A nanobody against a Nif11-like precursor from Treponema primitia

The starting design was a nanobody that lay against the helices of its target, a Nif11-like leader peptide family natural product precursor from Treponema primitia. Structures and changes in binding were all computed, and none was measured in the laboratory. Residues are numbered sequentially along each chain, not by an antibody scheme.

The target, possibly one domain of the full protein: MAMHSAIEFIDRIRRDRSFRIAGYSVNTPEQFSAWIKAAGYNFTAGEIDDAFRVILLKAADEEAAEEIKEIRQWYTLQAQGMRS

The starting nanobody: QVQLVESGGGSVQAGGSLRLSCAASGYTLIINIYGWFRQAPGKEREGVAALRTSSGKTYYADSVKGRFTVSLDNAKNTVYLQMNSLKPEDTALYYCAARPFGPSRILRPEEYDYWGQGTQVTVSA

Predicted complex (target, then binder):
């Protein structure tokens, strides 16, 4: 339960297509939270925010930085949800 | 839960033009990159062009630079590939593809998550 779990989650999203696609299919913030926990990840909103900042600061090039920003945007949309 | 449907393929003489369309539907808000790919008979699928929606940045294979232009109409959720100065070697089945986050290898087909069924482009000499 820590920032390292958030970093591992972000890395899994980047490298594992099947995991990423499962995440796209989740329709509510409650389902999204449950899916993350069922996959073995546990972190707070502050910890995932910090994880994105750390990973972004260490990005090797512009393309890597843009990918991280896009994952962050996607995470925010999934975690906050779209009302019906 | 993104669906992509290509259209606009057909036959044209060398030097001609075609515009392909890729209509995206479903949960398209999460898509940050669209790509166009093509596959000629007996060859591997190759990247042609891509557009990153967040920045408007475009990417092109060297073989099509200056001839092809990728664009997006956000209101219609439709990606276009304008193909000018077509050559017989452009003959292929053309695919639209999409992914929520733009990968580092933008023109590699294995990096994309959603795919259309393809539309045929045939360029005769």
């Amino acid at each position: 339960m820590a920032m390292h779990s958030a970093i591992e989650f972000i890395d899994r999203i980047r490298r594992d297509r099947s995991f990423r696609i499962a995440g796209y299919s989740v329709n509510t913030p409650e389902q999204f939270s449950a899916w993350i926990k069922a996959a073995g990840y546990n972190f707070t909103a502050g910890e995932i925010d910090d994880a994105f900042r750390v990973i972004l600061l260490k990005a090797a090039d512009e393309e890597a930085a843009e990918e991280i920003k896009e994952i962050r945007q996607w995470y925010t949309l999934q975690a906050q949800g779209m009302r019906s | 839960q993104v669906q992509l449907v290509e259209s606009g393929g057909g036959s044209v003489q060398a030097g001609g033009s075609l515009r392909l369309s890729c209509a995206a539907s479903g949960y398209t808000l999460i898509i940050n990159i669209y790509g166009w790919f093509r596959q000629a008979p007996g060859k591997e699928r190759e990247g042609v062009a891509a557009l990153r929606t967040s920045s408007g940045k475009t990417y092109y294979a060297d073989s099509v630079k200056g001839r092809f232009t990728v664009s997006l109409d956000n209101a219609k959720n439709t990606v276009y590939l304008q193909m000018n100065s077509l050559k017989p070697e452009d003959t292929a089945l053309y695919y639209c593809a999409a992914r929520p986050f733009g990968p580092s290898r933008i023109l590699r087909p294995e990096e994309y998550d959603y795919w259309g069924q393809g539309t045929q482009v045939t360029v005769s000499a």

In the binder's CDR3, Phe101 nestled among the target's Ile13, Arg20, Tyr24, Glu70, Ile71 and Trp74, while Asp113 formed salt bridges with the target's Arg17 and Arg20. CDR2 faced an acidic stretch, where Arg52 paired with the target's Glu63 and Glu70. From CDR1, Ile30 and Asn32 rested against the target's Trp74 and Glu70, respectively. Each trial mutated the running best, initially this design, and was compared with it.

The first trial changed glycine 102 to tyrosine, and predicted affinity decreased. The glycine backbone had hydrogen-bonded to the target's Glu70, whereas the mutant could not be placed reliably. There may have been no room for a ring.

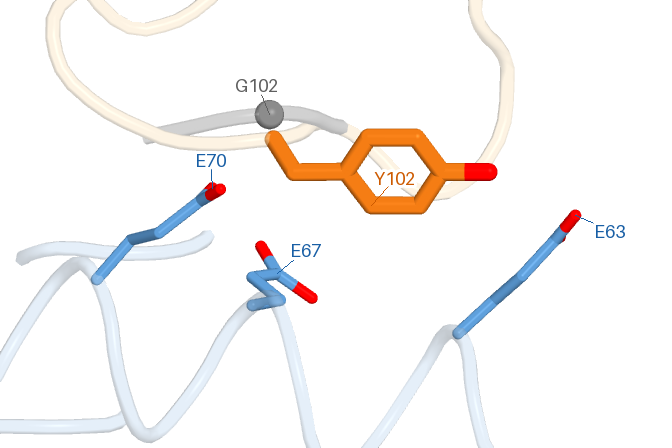
Glycine 102 to tyrosine near the target's Glu63, Glu67 and Glu70, with the old side chain gray, the new one orange and target residues blue. Dashes in these pictures mark polar contacts in a single prediction; the description keeps to bonds found in a majority of the models.

Mutating tyrosine 27 to leucine left predicted affinity essentially unchanged. The tyrosine had only grazed the target's Leu77, Gln78 and Met82, and leucine merely brushed Arg83, suggesting a peripheral position. Tyrosine was retained.

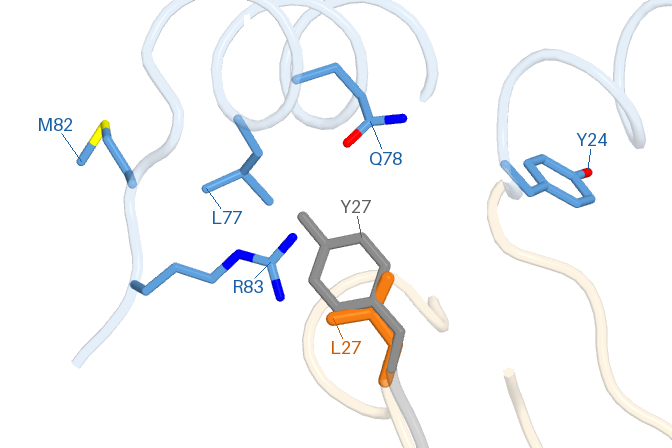
Tyrosine 27 to leucine, with the target's Leu77, Gln78, Met82 and Arg83.

Tyrosine 112 to valine was computed to be favorable and entered the running best. A glancing contact with the target's Arg17 became a hydrogen bond from the valine backbone. The binder's Ser104 also settled against the target's Glu63, which Arg52 and Tyr59 released. Since the new bond used the main chain, the smaller side chain probably helped indirectly, by letting the loop sit differently.

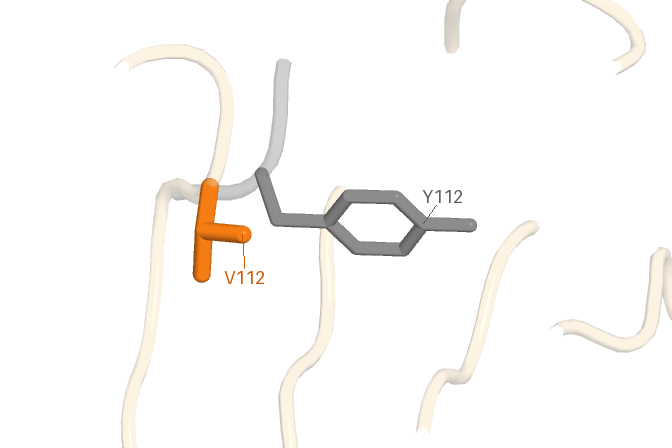
Tyrosine 112 to valine, with no target residue near enough to be drawn.

The next trial combined isoleucine 30 to valine with glycine 102 to asparagine, and predicted affinity decreased sharply. Ile30 had leaned on the target's Tyr24 and Trp74, and Gly102 had lightly touched Glu67 and Glu70. No dependable binding mode remained. Either reduced hydrophobic contact or crowding in CDR3 could have been responsible.

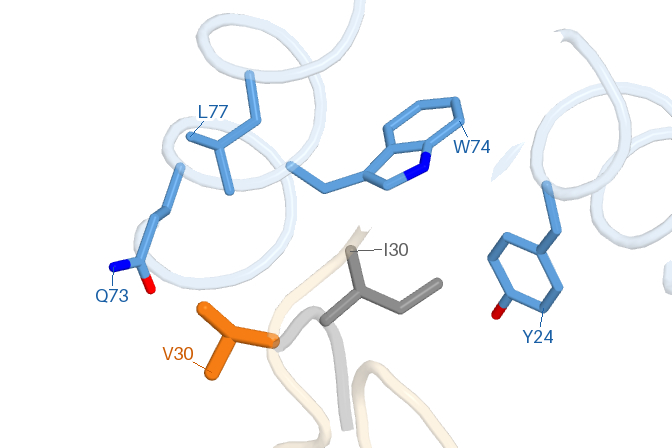
Isoleucine 30 to valine, with the target's Tyr24, Gln73, Trp74 and Leu77.

Tyrosine 27 to methionine, together with proline 103 to threonine, was computed to be unfavorable. Position 27 traded a hydrogen bond to the target's Gln78, present in the running best, for contact with Met82, and threonine lay more firmly against Glu67 than proline had. Salt bridges appeared elsewhere, but the binder's Asp113 lost its backbone hydrogen bond to the target's Arg17. Removing proline may have loosened CDR3, although neither mutation was tested alone.

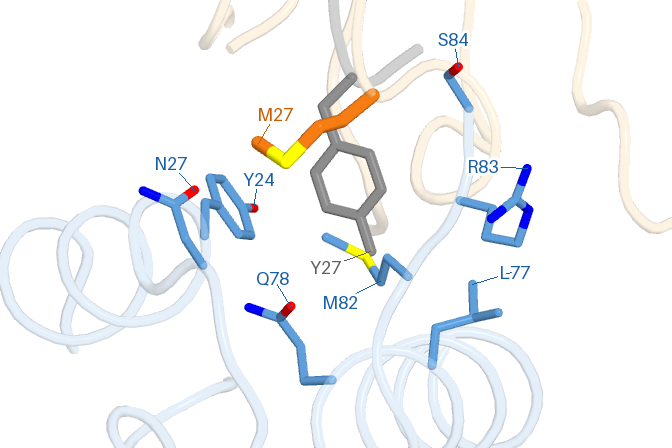
Tyrosine 27 to methionine, with the target's Tyr24, Gln78 and Met82.

With arginine 99 to lysine, predicted affinity decreased steeply. Both side chains sat close to the like charge of the target's Arg20, and the only notable loss was between the binder's Ile30 and the target's Trp74. The contacts did not account for so large an effect, but positive charge alone was evidently insufficient.

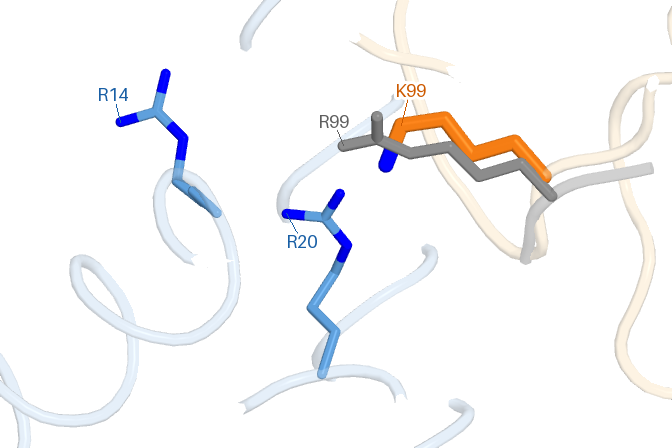
Arginine 99 to lysine, with the target's Arg14 and Arg20.

Glycine 102 to glutamate was computed to be strongly unfavorable. Where glycine had skimmed the target's Glu67 and Glu70, the mutant yielded no trustworthy complex. Charge repulsion may have added to the cost of bulk, though neutral tyrosine had also lowered the prediction.

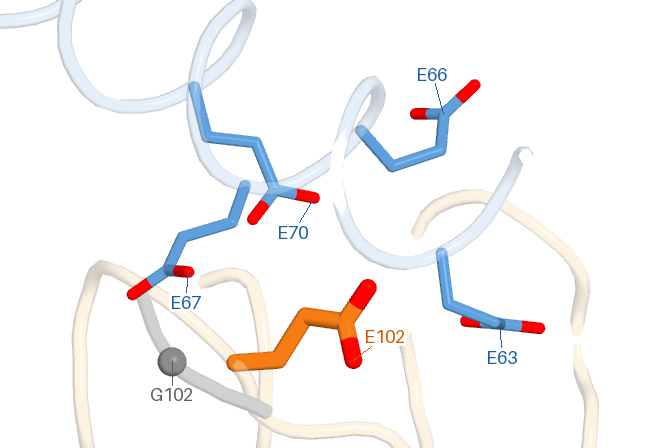
Glycine 102 to glutamate, with the target's Glu63, Glu66, Glu67 and Glu70.

When serine 54 to glycine accompanied arginine 99 to lysine, predicted affinity decreased. Position 54 lost its hydrogen bond to the target's Glu70, and lysine again lay near Arg20. The binder's Pro103 gained contact with the target's Glu63, and Ser104 hydrogen-bonded to Glu66. The decrease was milder than with lysine alone, so it gave no evidence that the serine was essential.

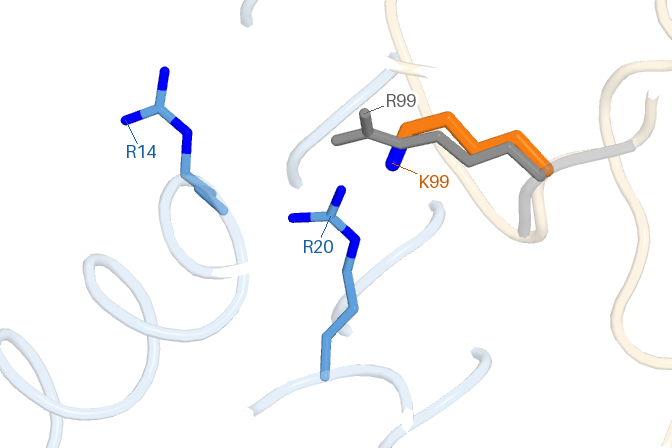
Arginine 99 to lysine, with the target's Arg14 and Arg20.

Proline 100 to glycine and phenylalanine 101 to leucine together proved highly unfavorable in the calculation. Proline had rested on the target's Tyr24, and phenylalanine had filled the largely hydrophobic site around Ile13, Ile71 and Trp74. The mutant found no convincing position. A more flexible loop carrying a smaller anchor plausibly fitted less well, but the two effects could not be separated.

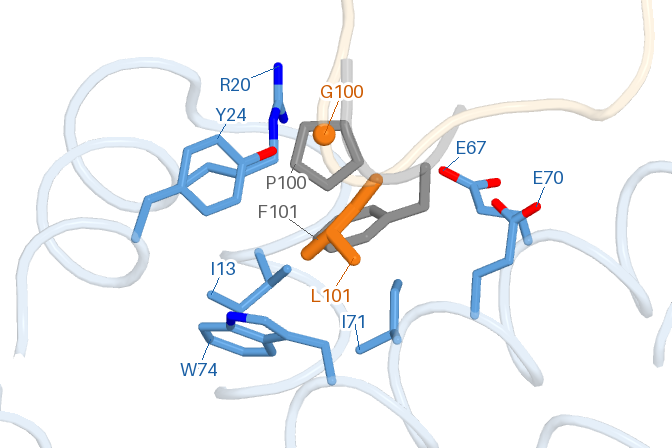
Proline 100 to glycine and phenylalanine 101 to leucine, with the target's Ile13, Arg20, Tyr24, Ile71 and Trp74.

Pairing arginine 99 to alanine with glycine 102 to arginine brought a large decrease in predicted affinity. Removing a positive charge beside the target's Arg20 and adding one beside Glu67 and Glu70 might seem complementary, yet the modelled binding mode became uncertain. Shape may have mattered more than charge.

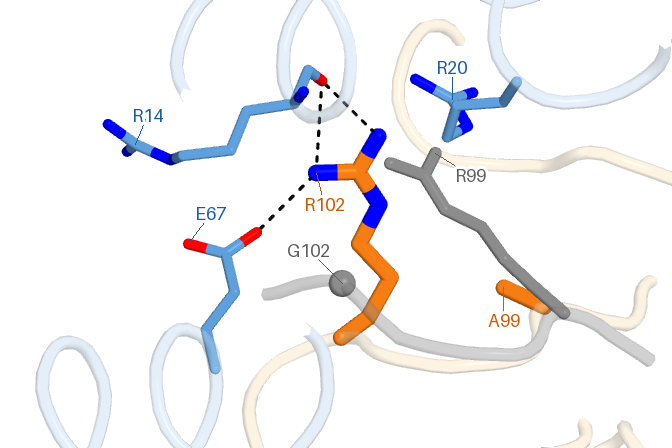
Arginine 99 to alanine and glycine 102 to arginine, with the target's Arg14, Arg20 and Glu67.

Serine 104 to phenylalanine was computed to be about neutral and was not kept. The ring maintained contact with the target's Glu63 and reached Glu66, which lost its salt bridge to the binder's Arg52. The binder's Tyr27 also engaged the target's Met82. The position apparently had room for bulk, with gains and losses roughly balanced.

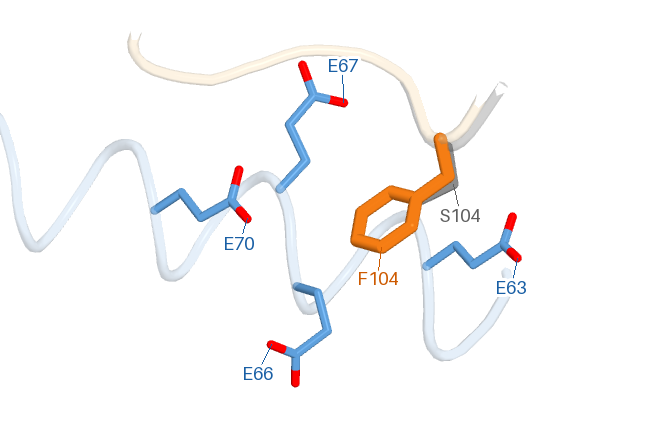
Serine 104 to phenylalanine, with the target's Glu63, Glu66, Glu67 and Glu70.

Predicted affinity decreased on changing asparagine 32 to serine. Asparagine had lain against the target's Glu70, and serine hydrogen-bonded to it, but the binder's Ser54 lost its own bond to that glutamate. The new bond thus seemed only to replace another, and a salt bridge gained between the binder's Arg99 and the target's Glu67 did not rescue the design.

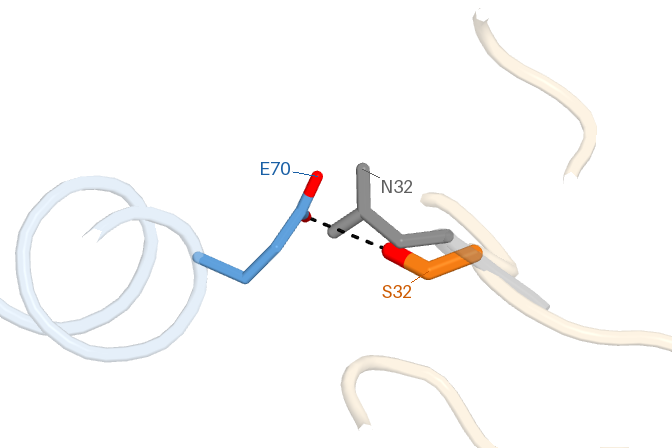
Asparagine 32 to serine, with the target's Glu70.

Tyrosine 27 to threonine was then combined with asparagine 32 to tyrosine. Predicted affinity increased, and both joined Val112 in the running best. Threonine gave up the hydrogen bond to the target's Gln78 and only grazed Tyr24. Tyr32 preserved contact with the target's Glu70 and hydrogen-bonded to Gln73, a reach that suits a long ring tipped with a hydroxyl. The binder's Leu29 moved onto the target's Tyr24 as the Ile30 side chain left Tyr24 and Trp74. The gain belonged to the pair.

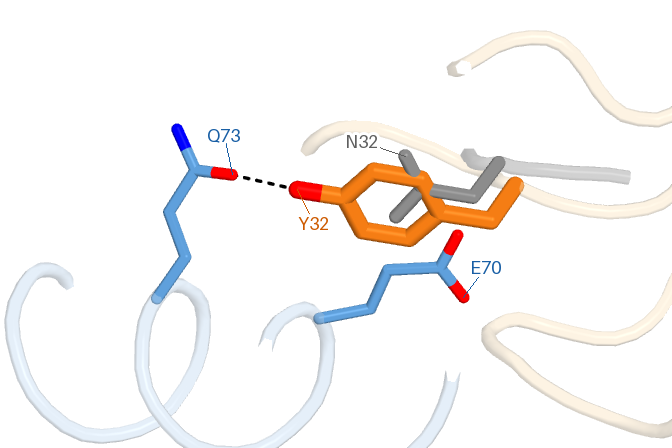
Asparagine 32 to tyrosine, with the target's Glu70 and Gln73.

Reverting tyrosine 32 to asparagine while changing arginine 99 to leucine was computed to be unfavorable. Asparagine still met the target's Glu70 but no longer bonded to Gln73. Arg99 had by now been hydrogen-bonding to the backbone of the target's Arg14, whereas leucine made no lasting contact. Either loss may have outweighed any relief of repulsion from Arg20.

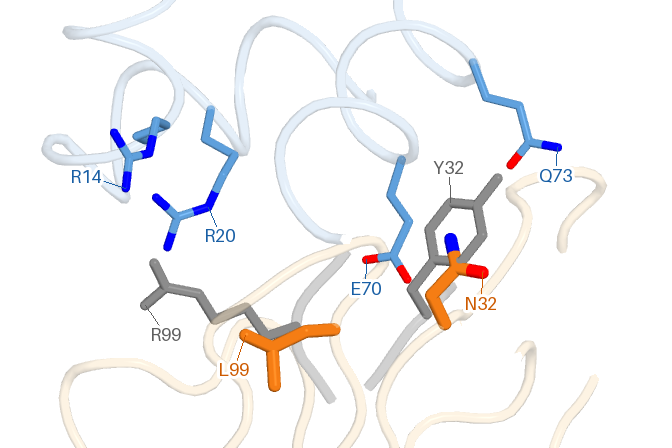
Tyrosine 32 to asparagine and arginine 99 to leucine, with the target's Arg14, Arg20, Glu70 and Gln73.

Glycine 102 to arginine, this time alone, greatly decreased predicted affinity. Glycine's faint contact with the target's Glu67 gave way to a complex that could not be modelled with confidence. Aromatic, polar, acidic and basic replacements had all fared poorly, suggesting a need for glycine's small size or backbone freedom.

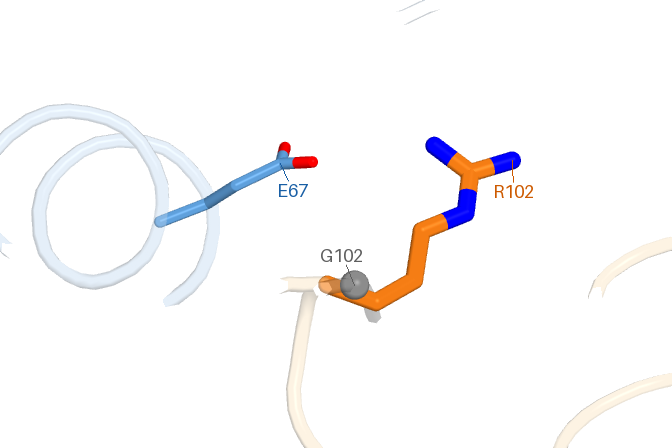
Glycine 102 to arginine, with the target's Glu67.

The mutation of tyrosine 32 to proline was computed to be unfavorable. Proline touched the target's Tyr24 but abandoned Glu70 and Gln73, and the binder's Val112 lost its backbone bond to Arg17. Added contacts from the binder's Pro100 and Phe101 did not compensate. This supported a role for the tyrosine, though proline may also have distorted CDR1.

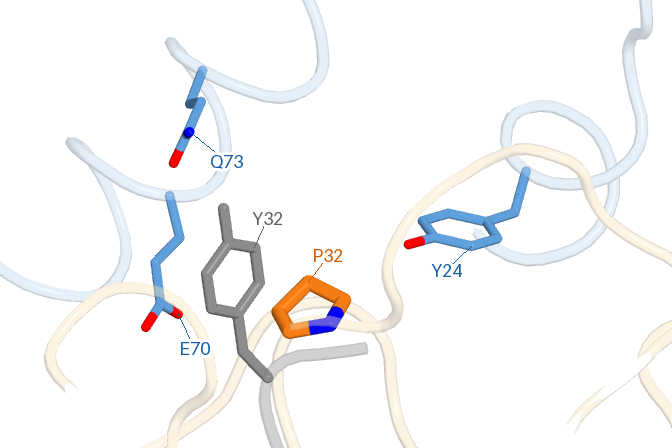
Tyrosine 32 to proline, with the target's Tyr24, Glu70 and Gln73.

With serine 55 to glutamine and serine 104 to aspartate, predicted affinity decreased. Position 55 lost its slight contact with the target's Glu66, aspartate stayed against Glu63 as serine had, and the binder's Arg52 lost its salt bridge to Glu66. An acid among glutamates was a plausible cause, but the glutamine could not be excluded.

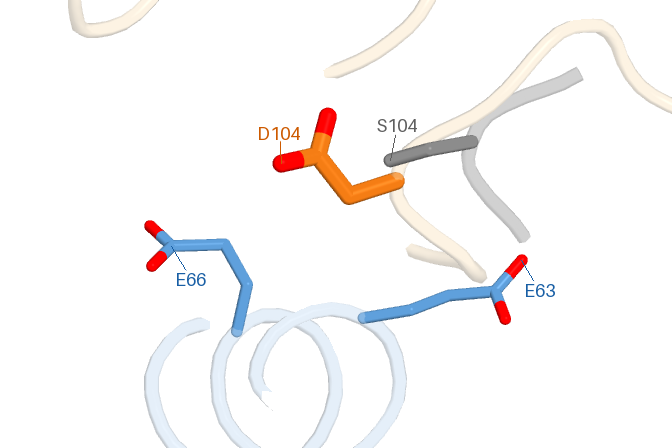
Serine 104 to aspartate, with the target's Glu63 and Glu66.

The best design overall carried tyrosine 27 to threonine, asparagine 32 to tyrosine and tyrosine 112 to valine. Its predicted affinity was far above that of the start, although its modelled interface was only moderately certain.

The final sequence: QVQLVESGGGSVQAGGSLRLSCAASGTTLIIYIYGWFRQAPGKEREGVAALRTSSGKTYYADSVKGRFTVSLDNAKNTVYLQMNSLKPEDTALYYCAARPFGPSRILRPEEVDYWGQGTQVTVSA

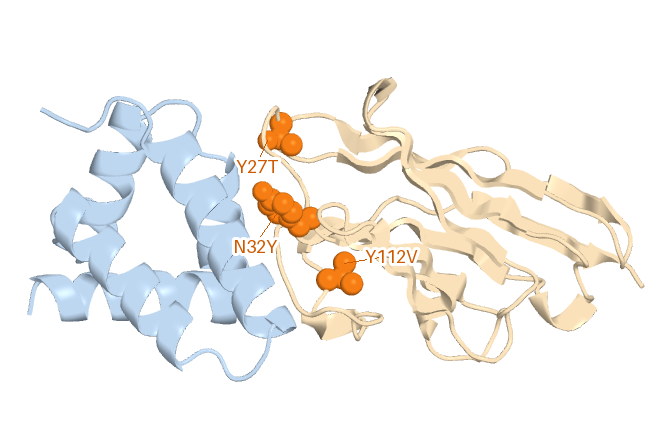
The whole final complex, with the target pale blue, the binder pale orange and side chains that differ from the start as orange spheres.

The predictions favored a binder centered on CDR3, with Pro100 against the target's Tyr24, aromatic Phe101 in the site lined by Ile13, Ile71 and Trp74, and glycine at 102. At the target's basic patch, they favored arginine at binder position 99 and valine over tyrosine at 112, beside an untested Asp113 that paired with Arg17 and Arg20. Along the acidic helix, the binder's Arg52 and Ser54 supplied a positive charge and a hydroxyl, while tyrosine at 32, introduced with threonine at 27, spanned the target's Glu70 and Gln73. Binder positions 27 and 104 each tolerated a hydrophobic substitution without predicted gain. The predictions argued against any tested side chain at 102, lysine at 99, serine or proline at 32, trimming 100 and 101 together and, less certainly, an acid at 104.